# Nanobody variants against a Coprococcus HTH domain

Target, a helix-turn-helix (HTH) domain from Coprococcus: MGANSKKREMRRYELKKHLIWVNSTSYRELKEKFDVCDKVIVGDLEYIEDVEGITLERKPGVGGYVRVAQSWRNRKCPMRPAEEMAMLTAYKKEEDPELKNIFLGILIEYCSPSSYENDI

Starting nanobody: QLQLVESGGGLVQAGGSMRLSCAASRNIGDYFMGWHRQAPGKQRELVAKIFGTYTAYADSVKGRFTISRDNTKNTVYLQMNSLKVEDTAVYYCAAAEGTLAFDYWGQGTQVTVSS

Computed backbone of the complex, before any changes:
Amino acid sequence: MGANSKKREMRRYELKKHLIWVNSTSYRELKEKFDVCDKVIVGDLEYIEDVEGITLERKPGVGGYVRVAQSWRNRKCPMRPAEEMAMLTAYKKEEDPELKNIFLGILIEYCSPSSYENDI
Amino acid sequence: QLQLVESGGGLVQAGGSMRLSCAASRNIGDYFMGWHRQAPGKQRELVAKIFGTYTAYADSVKGRFTISRDNTKNTVYLQMNSLKVEDTAVYYCAAAEGTLAFDYWGQGTQVTVSS
């Protein structure tokens, strides 16, 4: 009974990682990447904003976009450099696929290199 | 100590294509890898980055450039298509070891796009 709920949770986690990782994306690219319809993407984006607290900027239509707002990207990182290195080390050593994917999500959210500097 | 060496730069006409390579002295699978560029009189900018299967691009190159890697050769590539004069710059390969900044840099390779 949790199979559809687990699929949705995993998709939303992957979508969160993707949105943080890229500079911007579009509804078309998200639908293609996750093989779901517009309604599902809209619901996932609402979840990411309301539950995960990630501020999104969206413009629908041709030439439109979905991106994580720069104000969210500029927030203070809660991890110190040594903690970031410890997490990377744990990720490198982890062999359980589920746990390794969680470590990847942490690395993308908190430790990935800065957004594109000349676009500030 | 990670060492990075770029190659493949040169002169190309606008509309053309070019492929840059970045050879690493160690396994690159555990690094955030990126390509940066610096045009004359401008600040260095991140062009593309890759970690695992995750890639991302600056808006100015999205759809034209593709970053990729071959872990068996410890090499990162930048395929540049539909080149414009504005793409003229020194291109640098860079790596980050879990920090918010790229810490390891190559010496750079010149790309010149003529009109």
């Amino acid at each position: 009974m949790g199979a559809n709920s687990k699929k949705r949770e995993m998709r939303r986690y992957e979508l969160k990682k993707h949105l943080i990782w890229v500079n911007s994306t579009s509804y078309r690219e998200l639908k293609e990447k996750f093989d779901v319809c517009d309604k599902v993407i809209v619901g996932d984006l609402e979840y990411i904003e309301d539950v995960e607290g990630i501020t999104l900027e969206r413009k629908p239509g041709v030439g439109g976009y979905v991106r994580v707002a720069q104000s969210w990207r500029n927030r203070k990182c809660p991890m110190r450099p040594a903690e970031e290195m410890a997490m990377l080390t744990a990720y490198k050593k982890e062999e359980d696929p589920e746990l390794k994917n969680i470590f990847l999500g942490i690395l993308i959210e908190y430790c990935s290199p800065s957004s594109y500097e000349n676009d500030i | 100590q990670l060492q990075l060496v770029e190659s493949g730069g040169g002169l190309v006409q606008a509309g053309g294509s070019m492929r840059l390579s970045c050879a690493a002295s160690r396994n690159i699978g555990d690094y955030f890898m990126g390509w940066h560029r610096q045009a004359p009189g401008k600040q260095r900018e991140l062009v593309a980055k890759i970690f695992g299967t995750y890639t991302a691009y600056a808006d100015s190159v999205k759809g034209r450039f593709t970053i990729s890697r071959d872990n068996t050769k410890n090499t990162v590539y930048l395929q540049m298509n539909s080149l414009k004069v504005e793409d003229t710059a020194v291109y640098y390969c860079a790596a980050a070891e879990g920090t918010l900044a790229f810490d390891y840099w190559g010496q750079g390779t010149q790309v010149t796009v003529s009109s």

The site combined target Trp21, a hydrophobic helical surface around Leu104 and Ile108, and the stretch from Cys111 to Tyr116. The binder's CDR2 loop lay over the first two, while CDR1, CDR3 and part of the framework met the third. Numbering is sequential along each chain and follows no antibody scheme.

All structures and outcomes here were computed, and none was tested experimentally.

## G29D

The first candidate put aspartate in place of binder Gly29, a CDR1 residue with no lasting target contact. The modelled interaction got stronger, making this the current lead. Asp29 made no lasting contact either, but binder Phe32 now reached target Leu107 and Cys111. Replacing a flexible glycine may have helped indirectly by settling the loop.

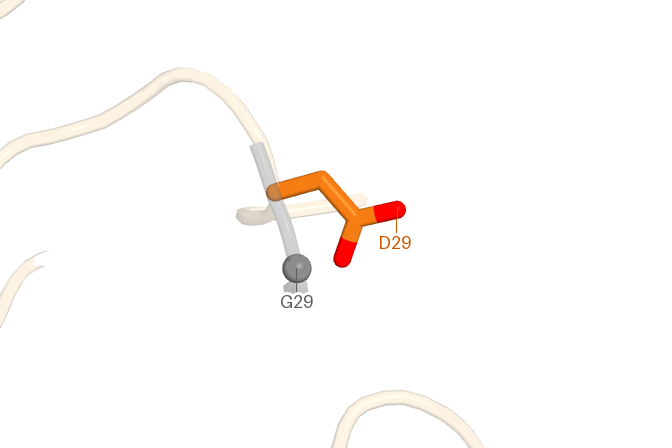
G29D, with the old residue gray and the new one orange; target residues, blue in close-ups, are too distant to appear here. In every panel, a dashed line is a polar contact in that particular model; the text goes by what most predictions agree on, which may be fewer bonds.

## K49P and F51I

Both mutations fell in CDR2. Binder Lys49 had rested against target Trp21 and Tyr116 and hydrogen-bonded to the Pro113 backbone, while binder Phe51 had touched target Trp21, Tyr91, Leu104 and Leu107. The modelled interaction became far weaker, with no reliable placement of the binder. Proline may have distorted the strand and isoleucine may have covered less hydrophobic surface, but their effects could not be separated.

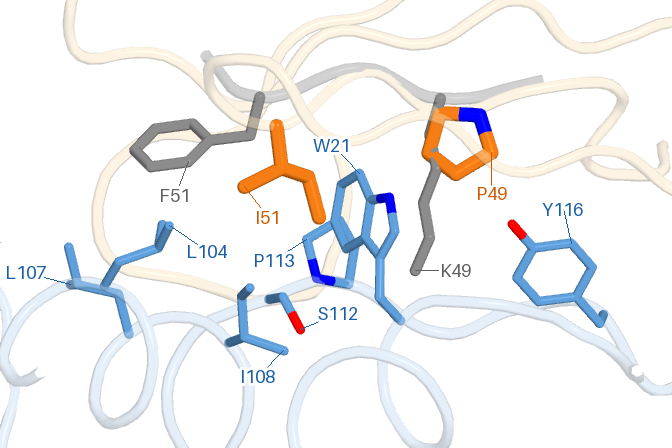
K49P and F51I, laid onto the earlier pose, near target Trp21, Leu104, Pro113 and Tyr116.

## T99F

Thr99, in the binder's CDR3, had only grazed target Glu84 and Cys111. Phenylalanine there weakened the predicted interaction. The ring added no real contact, while binder Phe32 lost target Leu107 and Cys111, and binder Ala96 lost target Pro113. A bulky hydrophobic group here probably disturbed the neighbouring packing.

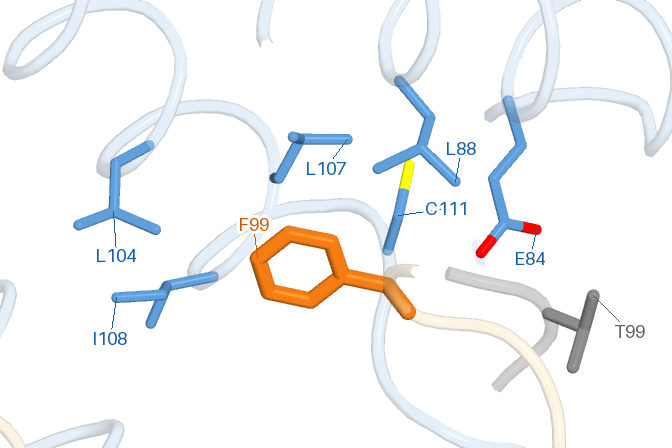
T99F, with the old binder laid onto the new pose, near target Glu84, Leu107 and Cys111.

## K49M and T55L

This candidate replaced binder Lys49, which lay against target Trp21 and Tyr116, and binder Thr55, whose backbone hydrogen-bonded to that same tryptophan. A much weaker modelled interaction followed, and the pose was uncertain. Methionine has roughly lysine's length but cannot donate its hydrogen bond, a plausible cause, although Leu55 may have contributed.

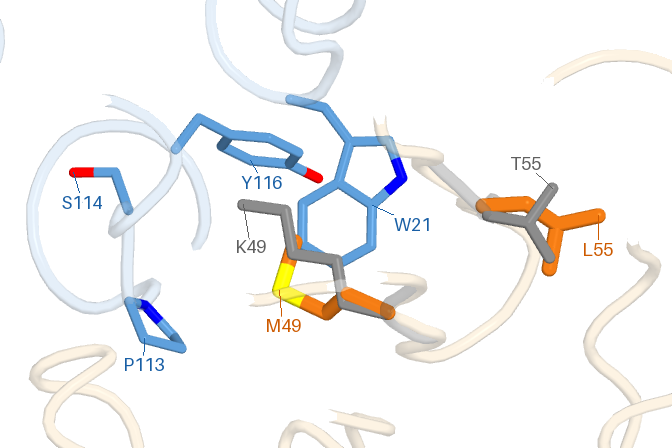
K49M and T55L, laid onto the earlier pose, with target Trp21, Pro113 and Tyr116.

## T55E

Binder Thr55, with its backbone bond to target Trp21, was next changed alone, to glutamate. Predicted strength was essentially unchanged, and the current lead kept threonine. The bond survived, and binder Lys62 gained a salt bridge to target Glu29. A contact made through the main chain probably left some freedom in the side chain.

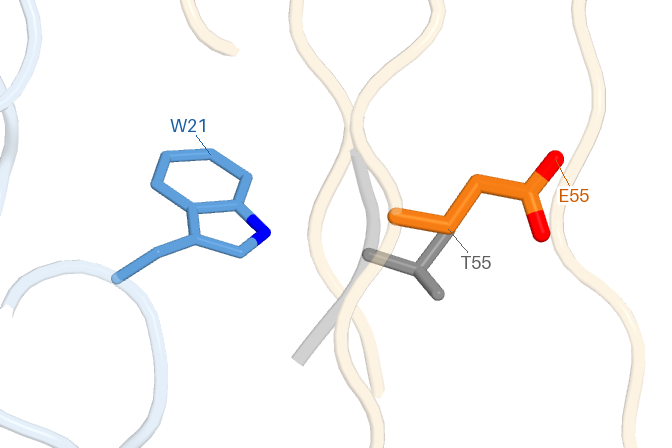
T55E beside target Trp21.

## Y54I, A56L and L100F

In CDR2, binder Tyr54 had hydrogen-bonded to target Lys17 and packed against it, Trp21, Leu104 and Ile108, while binder Ala56 had touched target Trp21 and Val22. In CDR3, Leu100 had met target Cys77 and Cys111. Changing all three weakened the modelled interaction sharply and left no dependable pose. Crowding at position 56 or loss of the tyrosine's contacts could have been responsible.

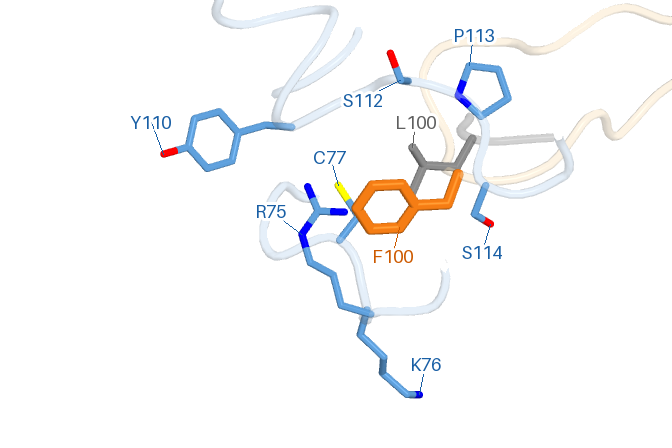
L100F near target Cys77, Tyr110, Ser112 and Pro113.

## K49N

Asparagine replaced binder Lys49, the residue spanning target Trp21, Tyr116 and the Pro113 backbone. This mutation alone made the predicted interaction far weaker, and the binder could not be placed with confidence. Asparagine is polar but short and uncharged, which suggested that the site needed lysine's long stem together with its terminal amine.

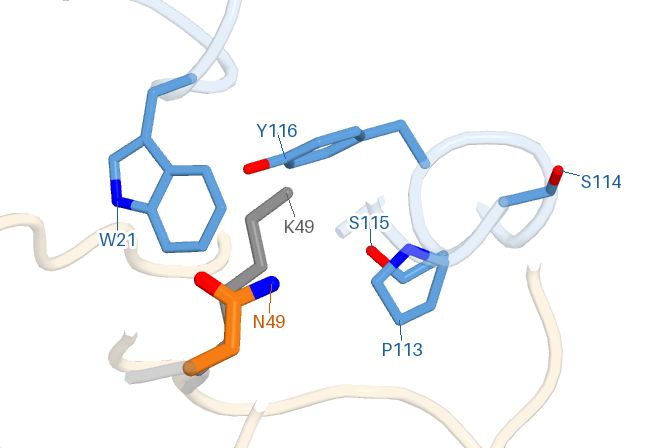
K49N with target Trp21, Pro113 and Tyr116.

## T55N and G98V

Binder Thr55 had made its backbone bond to target Trp21, and Gly98 in CDR3 had brushed target Glu84 and Cys111. With both mutated, the modelled interaction got weaker. No trustworthy pose emerged, so the contacts could not explain the loss or assign it to either mutation.

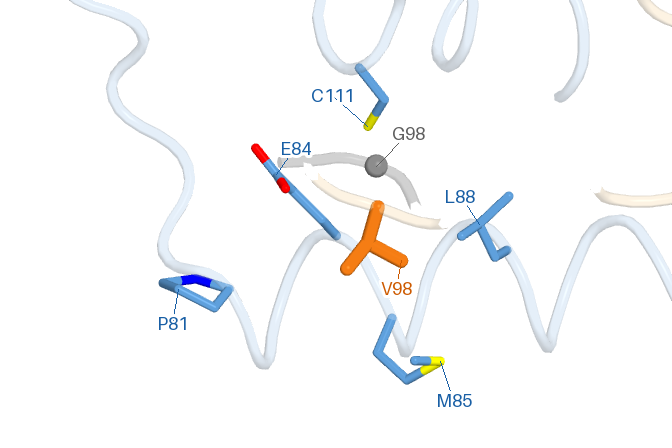
G98V near target Pro81, Glu84, Met85 and Cys111.

## E97K, G98V and L100Y

Three CDR3 residues changed together. Binder Glu97 and Gly98 had only skimmed the target, at Met85 and at Glu84 and Cys111 respectively, whereas binder Leu100 had packed against target Cys77 and Cys111. The modelled interaction held about level, and none of the three was carried forward.

Binder Lys97 now rested on target Met85, and binder Val98 on target Pro81 and Glu84. Binder Tyr100 touched target Cys111 and hydrogen-bonded to the Tyr110 backbone. These gains may have been offset by binder Phe32 losing target Leu107.

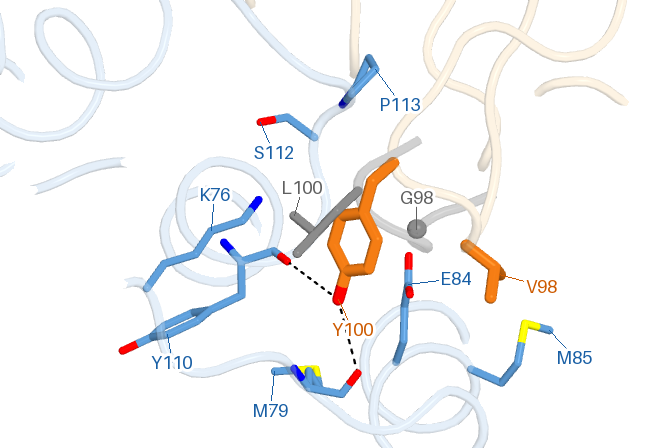
L100Y and G98V with target Glu84, Met85, Tyr110 and Pro113.

## Y54D and L100M

Binder Tyr54 had engaged target Lys17, Trp21, Leu104 and Ile108, and binder Leu100 the target's Cys77 and Cys111. The predicted interaction came out weaker. Asp54 kept only target Trp21, and Met100 lay loosely along target residues 110 to 114. A short, charged side chain probably suited the hydrophobic patch poorly, though both positions lost packing.

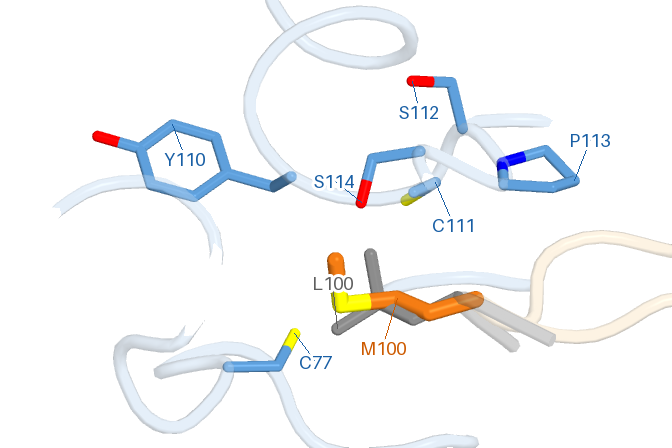
L100M beside target Cys77 and Tyr110 through Ser114.

## I50Y and T99I

Both binder residues had been at the margins, Ile50 near target Trp21 and Thr99 near target Glu84 and Cys111. Mutating the pair weakened the modelled interaction, and the pose was unresolved. Tyrosine may have crowded the base of CDR2, or position 99 may have disfavored a hydrophobic group, but there were no reliable contacts to check either idea.

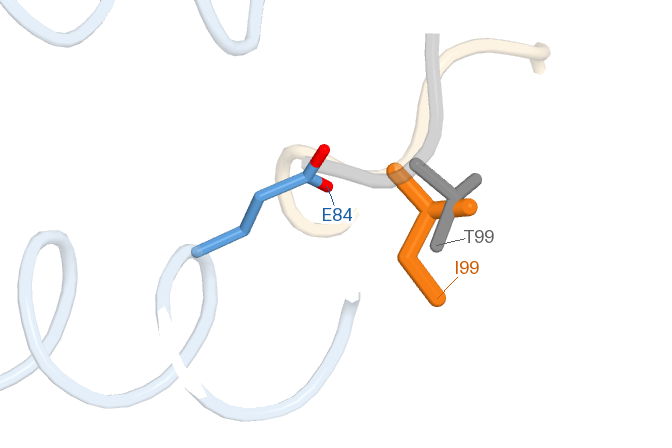
T99I near target Glu84.

## K49S and Y54H

This candidate altered two binder residues that packed against target Trp21: Lys49, also bonded to the target's Pro113 backbone, and Tyr54, also bonded to target Lys17. Predicted strength fell steeply, with no credible pose. Serine lacks lysine's reach and charge, and the result agreed with the other replacements at position 49. The histidine's share remained unknown.

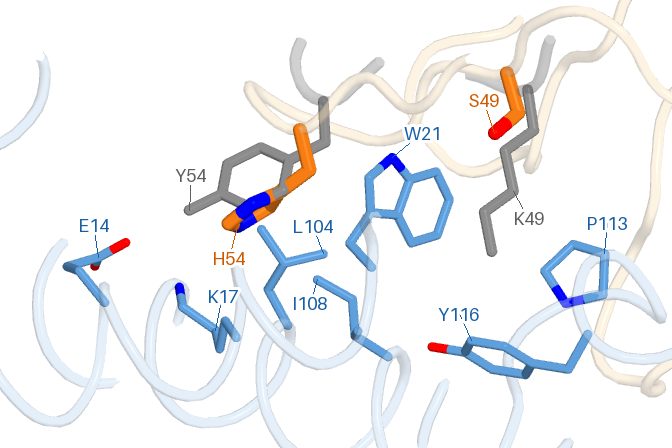
Y54H and K49S with target Lys17, Trp21, Leu104 and Tyr116.

## D30P

Asp30 in the binder's CDR1 had formed a salt bridge with target Lys92. With proline in its place, the modelled interaction was weaker. Pro30 made only glancing contact with target Leu88. Loss of the charge pair was the likely reason, perhaps compounded by proline's constraint on the loop.

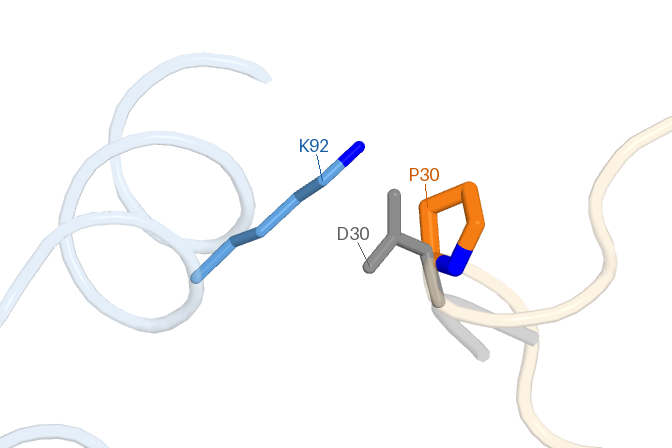
D30P beside target Lys92.

## L100D and F102L

In CDR3, binder Leu100 had packed against target Cys77 and Cys111, and binder Phe102 against target Pro113. The modelled interaction grew stronger, and both mutations joined G29D in the current lead.

Neither new residue held a steady target contact, but the pose shifted. Binder Asn27, Asp30 and Phe32 gained packing on target Lys92, Leu88 and Tyr116, respectively. Binder Phe32 lost target Leu107, and binder Lys49 lost its bond to the target's Pro113 backbone. The benefit apparently came from reseating the binder as a whole.

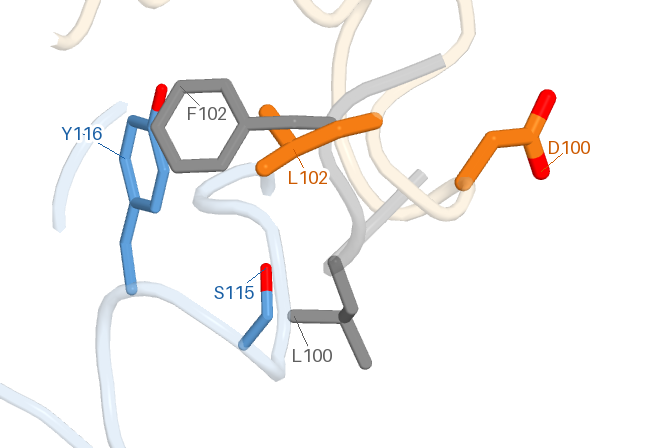
L100D and F102L, with the old binder laid onto the new pose, near target Ser115 and Tyr116.

## T99I

In the current lead, binder Thr99 hydrogen-bonded to target Glu84 through both side chain and backbone. It also packed against target Cys111 and shared a backbone bond with it. Isoleucine gave a weaker predicted interaction. Only the backbone bonds remained, and binder Asp30 lost its salt bridge to target Lys92. As with phenylalanine, a hydrophobic side chain seemed ill suited to this partly polar spot.

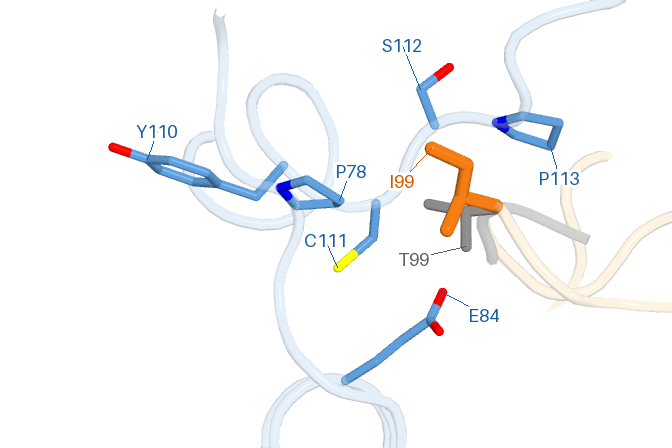
T99I with target Pro78, Glu84 and Cys111.

## L102F

Binder Leu102, which had no persistent target contact, was returned to phenylalanine. The modelled interaction became much weaker. The ring regained target Pro113 and the pose moved again. Binder Ala56 picked up target Val22 and binder Lys62 the target's Ser24 backbone, but binder Asn27 and Asp30 lost their contacts with target Lys92, and binder Phe32 lost target Tyr116. With Asp100 present, the smaller leucine probably allowed a seating worth more than the ring's local contact.

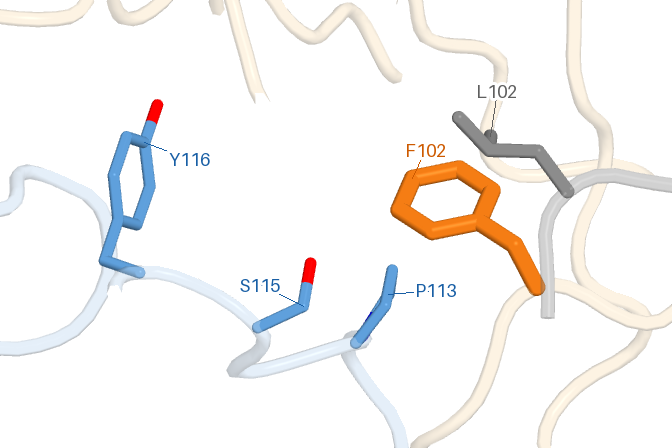
L102F near target Pro113, Ser115 and Tyr116.

## G52L, Y54L and T99E

Binder Gly52 had scarcely reached target Tyr91 and Leu104. Binder Tyr54 had hydrogen-bonded to target Glu14 and Lys17 and packed against Lys17, His18, Trp21, Leu104 and Ile108, while binder Thr99 had bonded to target Glu84 and Cys111. Together the mutations strengthened the modelled interaction, and all three entered the current lead.

Leu52 packed against target Tyr91 and Leu104, Leu54 kept target Trp21, Leu104 and Ile108, and Glu99 lay on target Pro78. The old hydrogen bonds disappeared, binder Asn27 lost target Lys92, and binder Phe51 lost target Tyr91. Fuller coverage of the hydrophobic patch may have outweighed these losses, but no mutation could be credited alone.

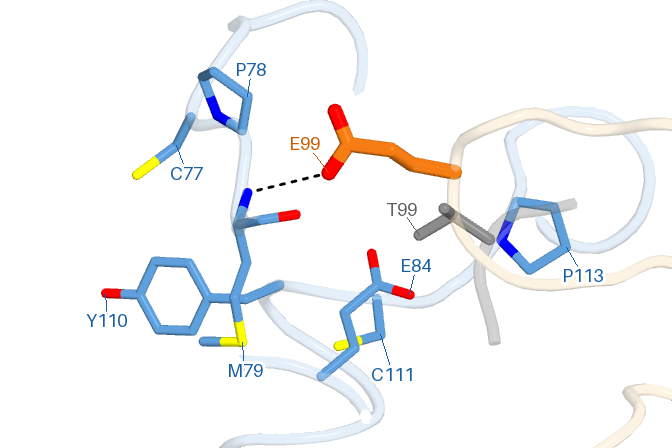
T99E among target Pro78, Glu84, Tyr110 and Cys111.

## F51I, T53I and D103Q

Binder Phe51 had packed against target Trp21, Leu104, Leu107 and Ile108. Binder Thr53 had only grazed target Tyr91 and Leu104, as binder Asp103 had target Ser115. The predicted interaction was far weaker, and the current lead stood.

Ile51 retained just target Trp21 and Leu104, while Ile53 and Gln103 stayed peripheral. Binder Gly34 and Lys49 lost hydrogen bonds to target Tyr116, and binder Phe32 lost target Ser112. Removal of the aromatic ring was the likeliest cause, although F51I was never tested alone.

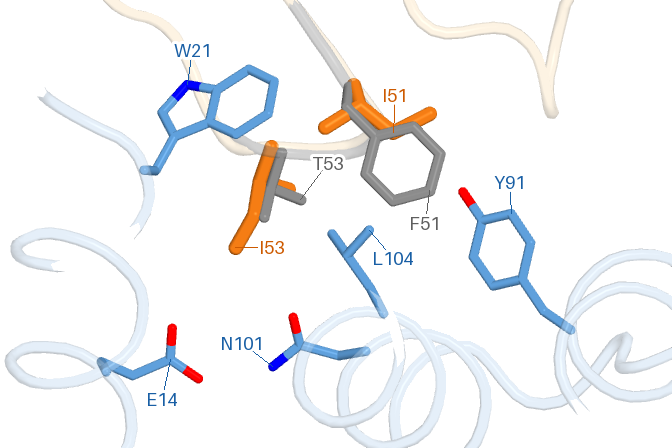
F51I and T53I, with the old binder laid onto the new pose, near target Trp21, Tyr91 and Leu104.

## The best design

The best candidate carried G29D, G52L, Y54L, T99E, L100D and F102L: QLQLVESGGGLVQAGGSMRLSCAASRNIDDYFMGWHRQAPGKQRELVAKIFLTLTAYADSVKGRFTISRDNTKNTVYLQMNSLKVEDTAVYYCAAAEGEDALDYWGQGTQVTVSS

Its modelled interaction was far stronger than that of the starting nanobody, and its interface was predicted with moderate confidence.

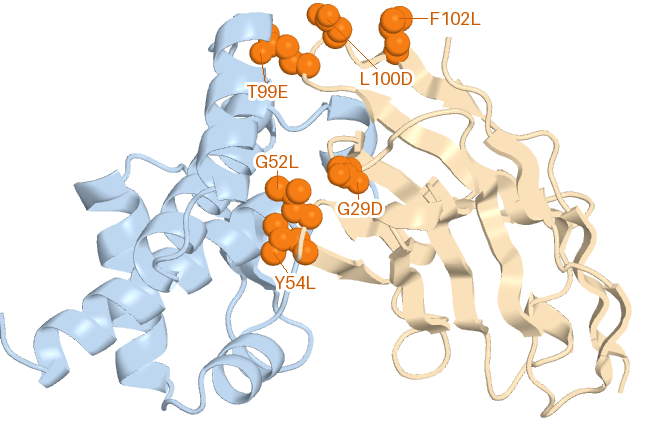
The final complex, with the target pale blue, the binder pale orange and side chains that differ from the start as orange spheres.

## What this target wants

The predictions favored hydrophobic coverage of target Trp21, Tyr91, Leu104, Leu107 and Ile108, supplied by an aromatic ring at binder position 51 and leucines at 52 and 54. Binder Lys49 and Phe32 each linked target Trp21 to Tyr116, and the lysine had the clearest support, since every candidate lacking it was predicted to be far weaker. At the edge, acidic residues were favored at binder positions 29 and 30, both of which ended in salt bridges with target Lys92.

In CDR3, the predictions favored a polar residue at 99 and leucine at 102 alongside Asp100, apparently for the pose that this pair allowed. They argued against replacing binder Lys49, putting proline at 30, placing hydrophobic groups at 99, or restoring phenylalanine at 102 with Asp100 present. On the less direct evidence of combined mutations, they also disfavored isoleucine at 51 and aspartate at 54.